# Shaping a nanobody against glutamate racemase

Glutamate racemase is a bacterial enzyme that supplies D-glutamate for the cell wall. The nanobody's site on it spanned a helix near the N-terminus, a helical stretch near the C-terminus, and a neighboring strand and loops.

Target sequence: MKIAFFDSGIGGLSVLHHAMRVLPNEQFVFYADEDNVPYGVKTREEVMGFVQQAFDFLVGCDVKAIVVACNTATSVAVREMRHRYDIPIIGMEPAAKKALDLDGEHRVLVAATPITVHGKKMQILIDRFDKDHLVDLLPLPRLVEFAEREEFRSEAVRAYLEQELGRFPLADYSALVLGCTHFNYFKDTMREIMPENMHFVDGNEGTVRELMRQLDARHGLENLPQTVDYYYSGRRVEDAAELARIARYMERLDLVYEIH

Starting nanobody: ELQLVESGGGLVQAGGSLTVSCAASGFIFIANAMGWSRQAPGKERELVAAIGVTGILKYADTVKGRFTISRDNAKNTLYLQMNSLKPEDTAMYYCAAQNPGGVLAFTENDAYWGQGTQVTVSG

Structure prediction before any mutation:
Amino acid sequence: MKIAFFDSGIGGLSVLHHAMRVLPNEQFVFYADEDNVPYGVKTREEVMGFVQQAFDFLVGCDVKAIVVACNTATSVAVREMRHRYDIPIIGMEPAAKKALDLDGEHRVLVAATPITVHGKKMQILIDRFDKDHLVDLLPLPRLVEFAEREEFRSEAVRAYLEQELGRFPLADYSALVLGCTHFNYFKDTMREIMPENMHFVDGNEGTVRELMRQLDARHGLENLPQTVDYYYSGRRVEDAAELARIARYMERLDLVYEIH
Amino acid sequence: ELQLVESGGGLVQAGGSLTVSCAASGFIFIANAMGWSRQAPGKERELVAAIGVTGILKYADTVKGRFTISRDNAKNTLYLQMNSLKPEDTAMYYCAAQNPGGVLAFTENDAYWGQGTQVTVSG
Repeated sequence: MKIAFFDSGIGGLSVLHHAMRVLPNEQFVFYADEDNVPYGVKTREEVMGFVQQAFDFLVGCDVKAIVVACNTATSVAVREMRHRYDIPIIGMEPAAKKALDLDGEHRVLVAATPITVHGKKMQILIDRFDKDHLVDLLPLPRLVEFAEREEFRSEAVRAYLEQELGRFPLADYSALVLGCTHFNYFKDTMREIMPENMHFVDGNEGTVRELMRQLDARHGLENLPQTVDYYYSGRRVEDAAELARIARYMERLDLVYEIH
Repeated sequence: ELQLVESGGGLVQAGGSLTVSCAASGFIFIANAMGWSRQAPGKERELVAAIGVTGILKYADTVKGRFTISRDNAKNTLYLQMNSLKPEDTAMYYCAAQNPGGVLAFTENDAYWGQGTQVTVSG
């Protein structure tokens, strides 16, 4: 049986990339809802519908778990999907809490999509764990669009990030939380703008650790040749140019993986 | 049918040079990261060099500066130029291809392997 990773677009490849490193004997399905990306600017009802369509497809693909490798879709839909299906459904780990736990004295800047920034889940997290009011929120919706067209290092990307990050006195911050899986692609460009004391935090490791814990509890870990089947909005990706595009994203992730 | 066919191995003196090559078929070559691994008698297989679809390069520390990996996408061929060869480089050299989207690890479970070509460095 396969482990499915779902995202609105190619951002979820960052979570799959980590999972493939720590689970070399598993088989994967990756589903990107490329017809409907970006999710971060959709209504909550639209996102729920898109996630339901993707899950209806994925449960027919011989899957033993689904990772919602999308912070926006996790915020909107994961609780409802857990009620509808009996297999493990893992959402993105809330990286803002992780960042607060690591320091607790300096400010934390949480970059995310508008839905995630304004969502109840984010507000509950801040109300519970940010007692000293150290968390600031920064919506960066344009990064999803840039990533979906492989635009990572252009002057447009740099100018956008300089403008948005420049609104904050970055020297006061210990962490930039990557609250959208698409944002991992930009770590080198962001690193050039960020002061040395400010570090990246994301939810990838925690998400995959929870996946492993739930699979282990069900005796679901296997010892198979690793494979990945790719889908765009329910259509199998078999075209050479599209497979090469996916490979370029994974190599981009290799390039930025060790940037902290 | 997926095939990786290595060639160009042989006997060479220490300090010498050798190029091995790998002809790939049955793959979407432009979408595959490619690599070379080696296995000396009684040792585990180790990754020597890898080249991605974007041209990103990885080398083992033991060969860095002496070995050069390259690919010709028009000919579906992978190359390894080995210079300043040492007796410790003696091994069976294996061509590897990862499925599209692989993480450049080239483990036994995440890559396809050829049958290998023997490189023997004397002296």

All structures and binding outcomes here were predicted by computer, not measured. Numbering runs sequentially along each chain, not by an antibody scheme.

## The binding loops and the target's helices

The first candidate changed the binder's Asn109 to Val in CDR3, the third binding loop. Asn109 had hydrogen-bonded to the target's Asn25, rested on Pro225 and paired backbones with Gln226. Predicted affinity was essentially unchanged, so the start remained the running best. Valine only grazed the target, but contacts gained by the binder's Ile30 and Leu104 may have compensated.

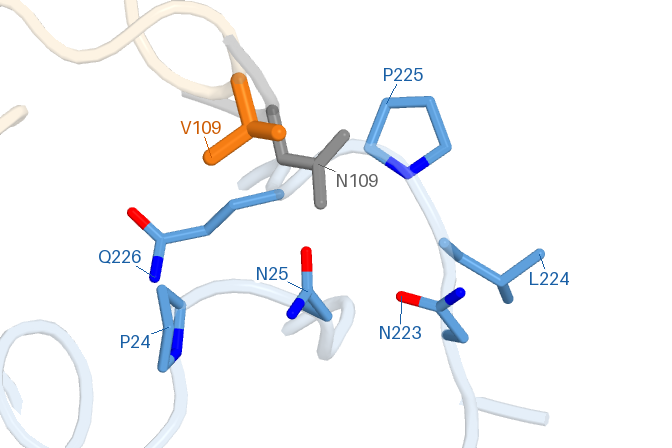
Asn109 to Val near the target's Asn25 and Gln226, with the old side chain gray, the new one orange and target residues blue. These views use one predicted model apiece and draw its polar contacts as dashes; the description keeps to bonds found in a majority of the models.

Next came Val103 to Glu with Leu104 to His. Val103 had sat against the target's His17, Met20 and Arg21, while Leu104 brushed Asp254. Predicted affinity decreased sharply, and no reliable pose emerged. A charge beside the target's Met20 may have been costly, though neither mutation was tested alone.

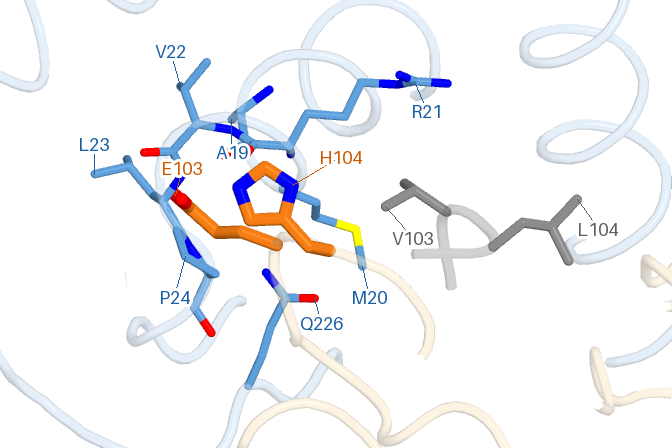
Val103 to Glu and Leu104 to His, overlaid on the earlier pose near the target's Met20 and Arg21.

Another candidate combined Ile30 to Leu, Val53 to Arg and Val103 to Glu. Ile30 had skimmed the target's Ala240 and Ala244, Val53 lay against Ala247, Arg248 and Glu251, and Val103 met the N-terminal helix. It underperformed badly in silico. Without a dependable pose the cause was unclear, although Glu103 was again a suspect.

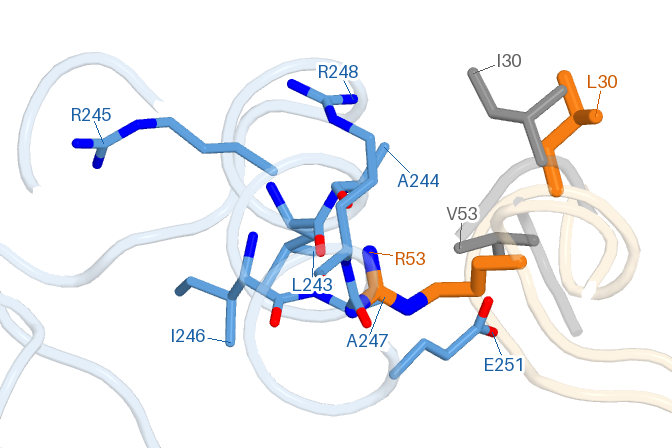
Val53 to Arg and Ile30 to Leu, overlaid on the earlier pose near the target's Ala244 and Arg248.

Thr54 to Asp was paired with Gly101 to Leu. Thr54 had hydrogen-bonded to the target's Glu251, and Gly101 lightly touched Met20, Tyr230, Ala247 and Met250. The modelled interaction got much weaker, with no trustworthy pose. Aspartate may have repelled Glu251, but leucine's share could not be separated.

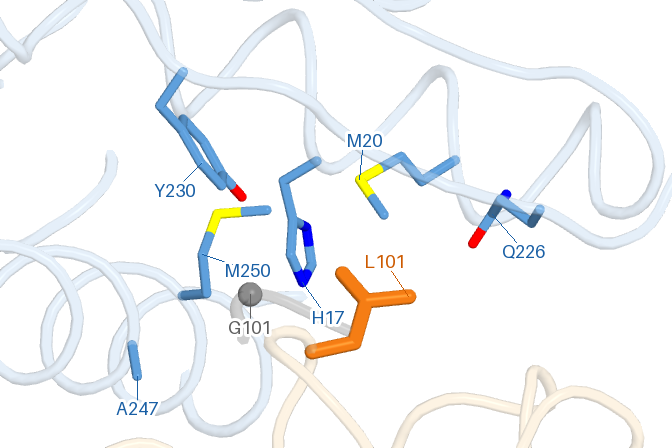
Gly101 to Leu among the target's Met20, Tyr230, Ala247 and Met250.

## CDR3 between the N-terminal helix and the strand

Ala105 to Arg altered a binder residue with no lasting target contact. Predicted affinity increased, making this the running best. Arginine lay against the target's Arg21 and hydrogen-bonded to the backbone of Met20 and Arg21. Its length probably let it reach backbone oxygens unavailable to alanine.

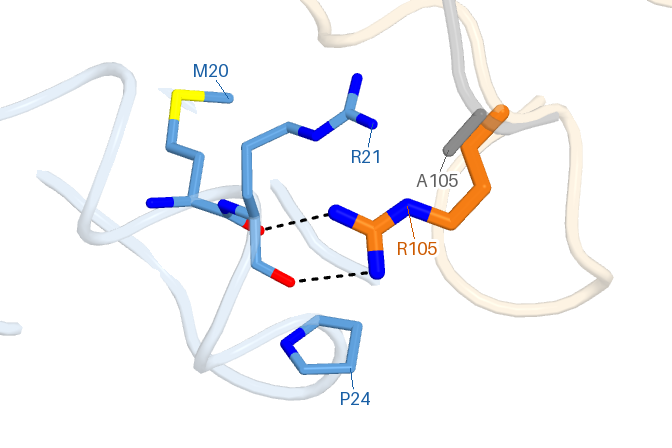
Ala105 to Arg beside the target's Met20, Arg21 and Pro24.

Leu57 to Thr, Val103 to Leu and Asp110 to Asn followed together. Leu57 had made no steady contact, Val103 now touched the target's Met20 and Arg21, and Asp110 grazed Gln226. The candidate outperformed the running best in silico and replaced it. Leu103 regained a contact with the target's His17, while Thr57 and Asn110 stayed off the interface. Fuller packing was plausible, but no single mutation could be credited.

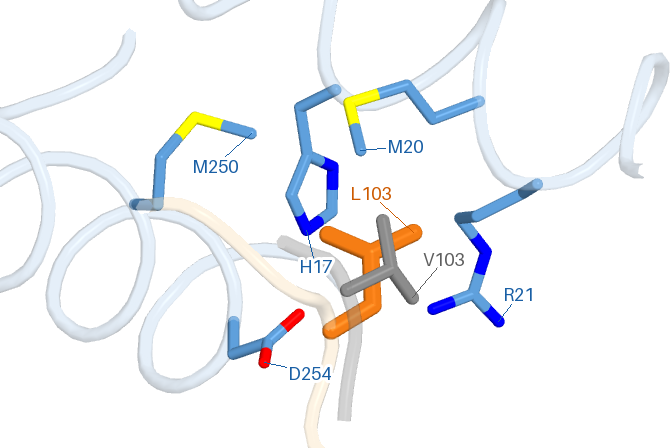
Val103 to Leu against the target's His17, Met20 and Arg21.

Gly101 to Ile was then combined with Leu103 to Val. Glycine had made only glancing contacts, whereas leucine covered the target's His17, Met20 and Arg21. The modelled interaction got stronger, and both mutations were carried forward. Val103 kept those partners, while Ile101 nestled against the target's Leu243 and Ala247 and took over the backbone hydrogen bond to Tyr230 from the binder's Pro100. That proline settled along the target's Gln226, Thr227 and Val228. Isoleucine appeared to fill a nonpolar space that glycine had left open.

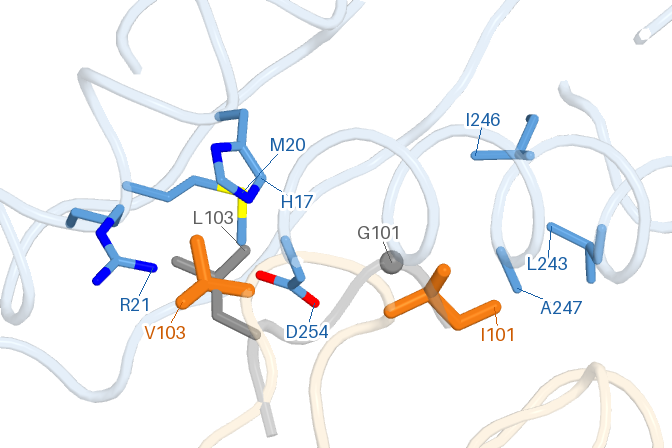
Leu103 to Val and Gly101 to Ile near the target's Met20, Leu243 and Ala247.

## Side chains on the helical faces

Ile30 to Val accompanied Val53 to Tyr. Ile30 had rested on the target's Ala244, and Val53 on Ala247 and Arg248. This candidate was expected to be a far weaker binder. Val30 shifted to Ala240 and Tyr53 added Ala244, but the binder's Ile28 lost its contact with Ala240 and its Arg105 lost the bond to Met20. The bulky ring may have displaced the loops.

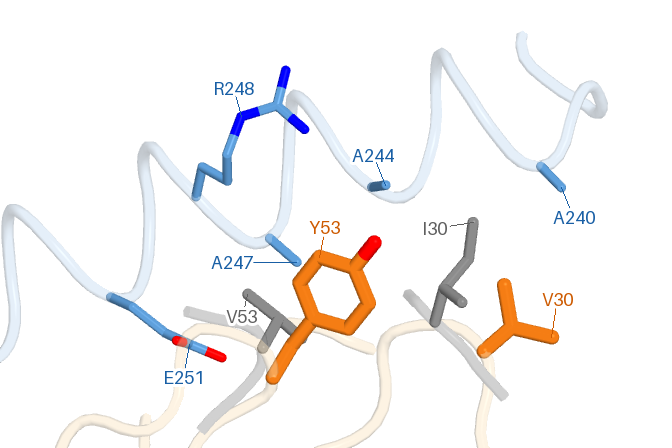
Val53 to Tyr and Ile30 to Val along the target's Ala240, Ala244 and Arg248.

Ile30 to Val was also tried with Val103 to Phe, changing residues that touched the target's Ala244 and N-terminal helix, respectively. Predicted affinity decreased. Val30 only brushed Ala244, Phe103 missed Arg21, and the binder's Arg105 lost a hydrogen bond it had been making to the target's Gln226. Either size change could have loosened the fit.

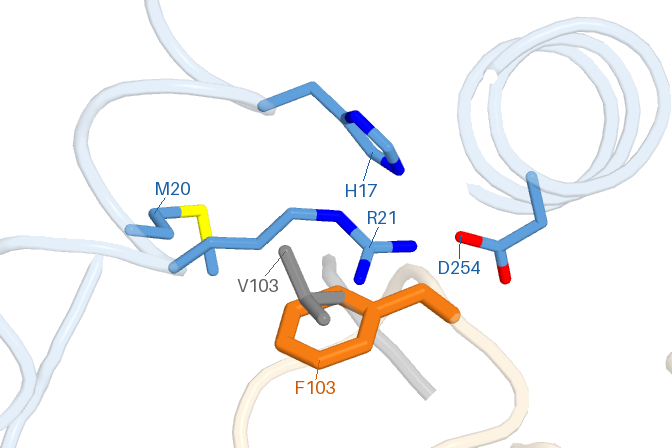
Val103 to Phe beside the target's His17, Met20 and Arg21.

Ile101 to Gly, on its own, changed the residue lying against the target's Leu243 and Ala247. The modelled interaction became far weaker. That packing vanished, and the binder's Pro100 lost its seat along the strand. This isolated the value of Ile101, which probably both filled space and positioned the loop.

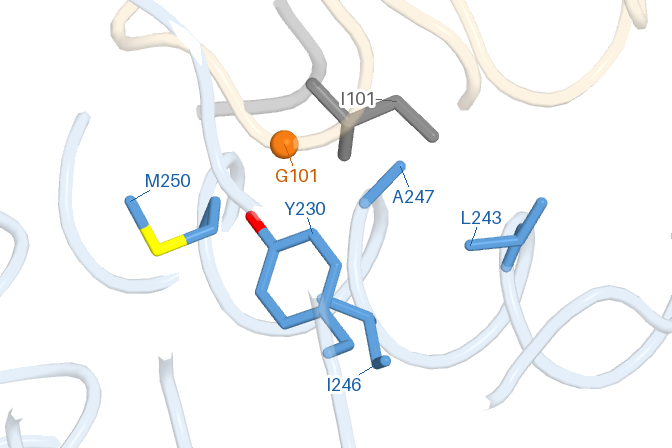
Ile101 to Gly near the target's Tyr230, Leu243 and Ala247.

## The CDR3 tip and the CDR1 edge

One candidate joined Val103 to Thr, Leu104 to Lys and Arg105 to Tyr. Val103 had contacted the target's N-terminal helix, the Leu104 backbone bonded to Asp254, and Arg105 bonded to Met20 and Gln226. It underperformed heavily in silico. The new residues made faint contacts at most, and the binder's Ile101 lost its bond to Tyr230, suggesting that the loop had come unseated.

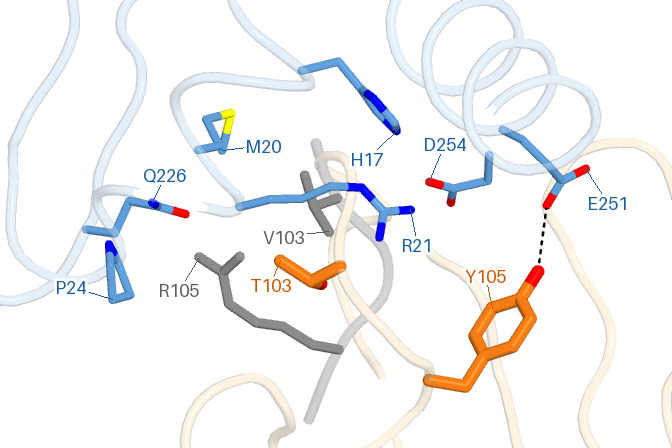
Val103 to Thr and Arg105 to Tyr with the target's Met20, Glu251 and Asp254.

Gly102 to Val came with Leu104 to Arg. Gly102 had skimmed the target's Met20, Tyr230, Met250 and Asp254, close to Leu104's backbone bond. Predicted affinity decreased steeply. Val102 merely grazed Met20, and Arg104 formed no salt bridge with Asp254 despite their opposite charges. The loop may have lacked room for valine.

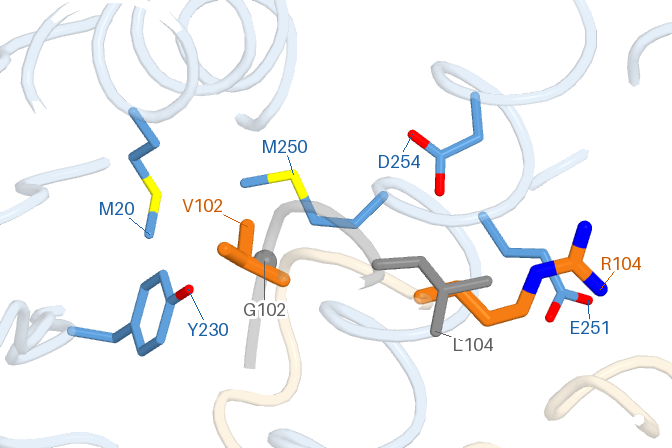
Leu104 to Arg and Gly102 to Val near the target's Met20 and Asp254.

Ile101 to Phe, Gly102 to Ala and Val103 to Phe changed the stretch running from the target's Leu243 across to Arg21. The result was expected to be a much weaker binder. Phe101 found the target's Met20, Val228, Tyr230 and Met250, but Ala102 made no steady contact and Phe103 left the N-terminal helix. The combined bulk probably rearranged the loop.

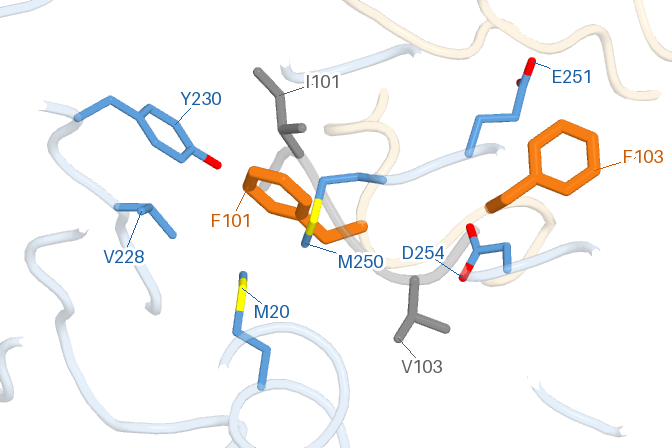
Ile101 to Phe and Val103 to Phe near the target's Tyr230 and Asp254, with the old binder overlaid on the new pose.

In CDR1, Ile28 to Thr replaced a residue resting on the target's Ala240. The modelled interaction held about steady, and the running best kept Ile28. Threonine preserved the contact, suggesting that this edge tolerated a smaller, more polar side chain.

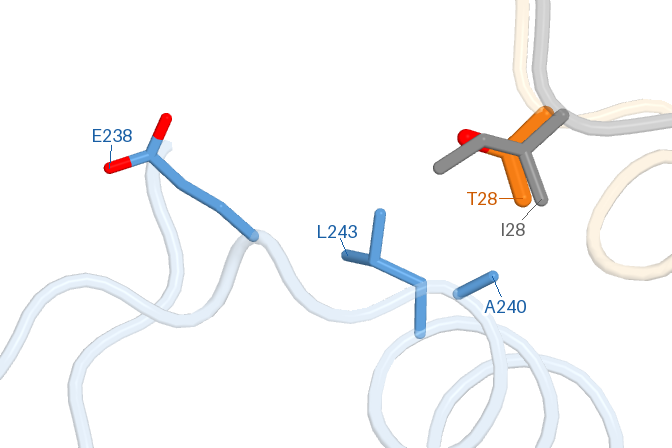
Ile28 to Thr beside the target's Glu238, Ala240 and Leu243.

Gly102 to Ser added a small side chain where glycine had brushed the target's Met20, Tyr230, Met250 and Asp254. A large decrease in predicted affinity followed. Serine hydrogen-bonded to Asp254, yet the binder's Val103 lost Met20 and Arg21, and its Arg105 lost the bond to Met20. Glycine's small size or backbone freedom probably mattered more than the new bond.

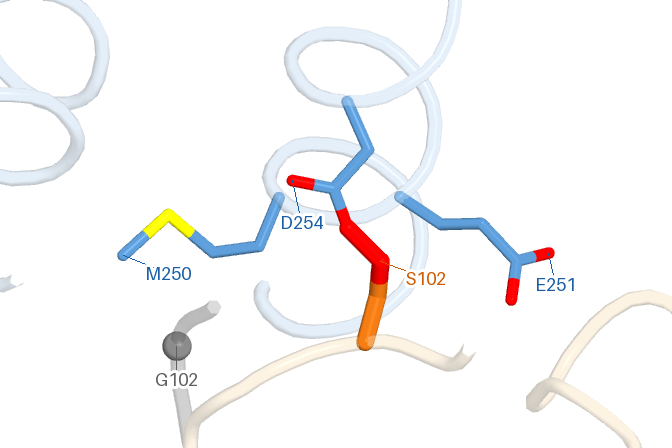
Gly102 to Ser near the target's Met250 and Asp254, with the old binder overlaid on the new pose.

Ile101 to Tyr was paired with Leu104 to Trp. The old residues had made backbone hydrogen bonds to the target's Tyr230 and Asp254, respectively. In silico, the pair underperformed by a wide margin. Both bonds disappeared and the new residues touched the target only lightly, perhaps because the rings were too large to seat.

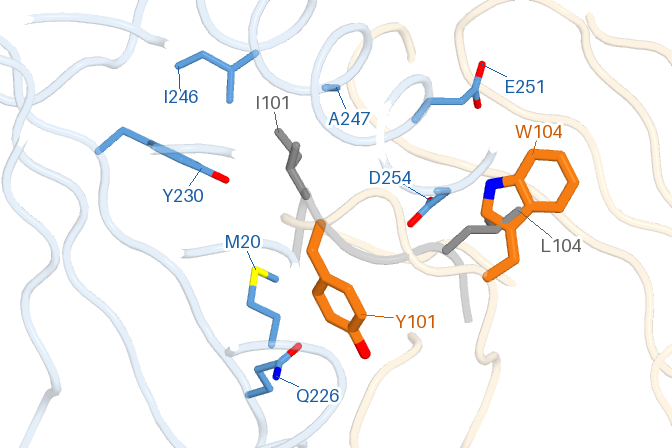
Ile101 to Tyr and Leu104 to Trp with the target's Met20, Tyr230 and Asp254.

## The whole interface

The best design overall was the seventh candidate, which differed from the start by Leu57 to Thr, Gly101 to Ile, Ala105 to Arg and Asp110 to Asn. Its predicted affinity was far higher than the start's, and its interface was modelled with confidence.

Final nanobody: ELQLVESGGGLVQAGGSLTVSCAASGFIFIANAMGWSRQAPGKERELVAAIGVTGITKYADTVKGRFTISRDNAKNTLYLQMNSLKPEDTAMYYCAAQNPIGVLRFTENNAYWGQGTQVTVSG

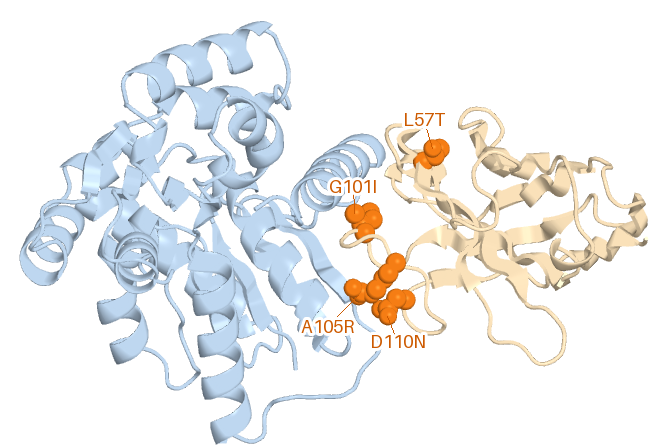
The final complex, with the target pale blue, the binder pale orange and side chains that differ from the start as orange spheres.

The predictions favored a closely fitted CDR3. The binder's Pro100 lay along the strand, Ile101 supplied a branched nonpolar side chain for the target's Leu243 and Ala247, and position 102 did best as glycine. Valine or leucine at 103 suited the N-terminal helix, Leu104 offered its backbone to the target's Asp254, and Arg105 provided a long hydrogen-bond donor. Single mutations directly supported Ile101, Gly102 and Arg105.

Along the target's C-terminal helical stretch, the favored binder kept aliphatic residues at 28, 30, 31, 53 and 56, with Thr54 bonded to the target's Glu251. Binder positions 28 and 109 each tolerated a substitution. The predictions disfavored candidates with acids at 54 or 103, bulky residues at 53, any tested side chain at 102, or aromatic rings at the CDR3 tip, although most of that evidence came from combined mutations.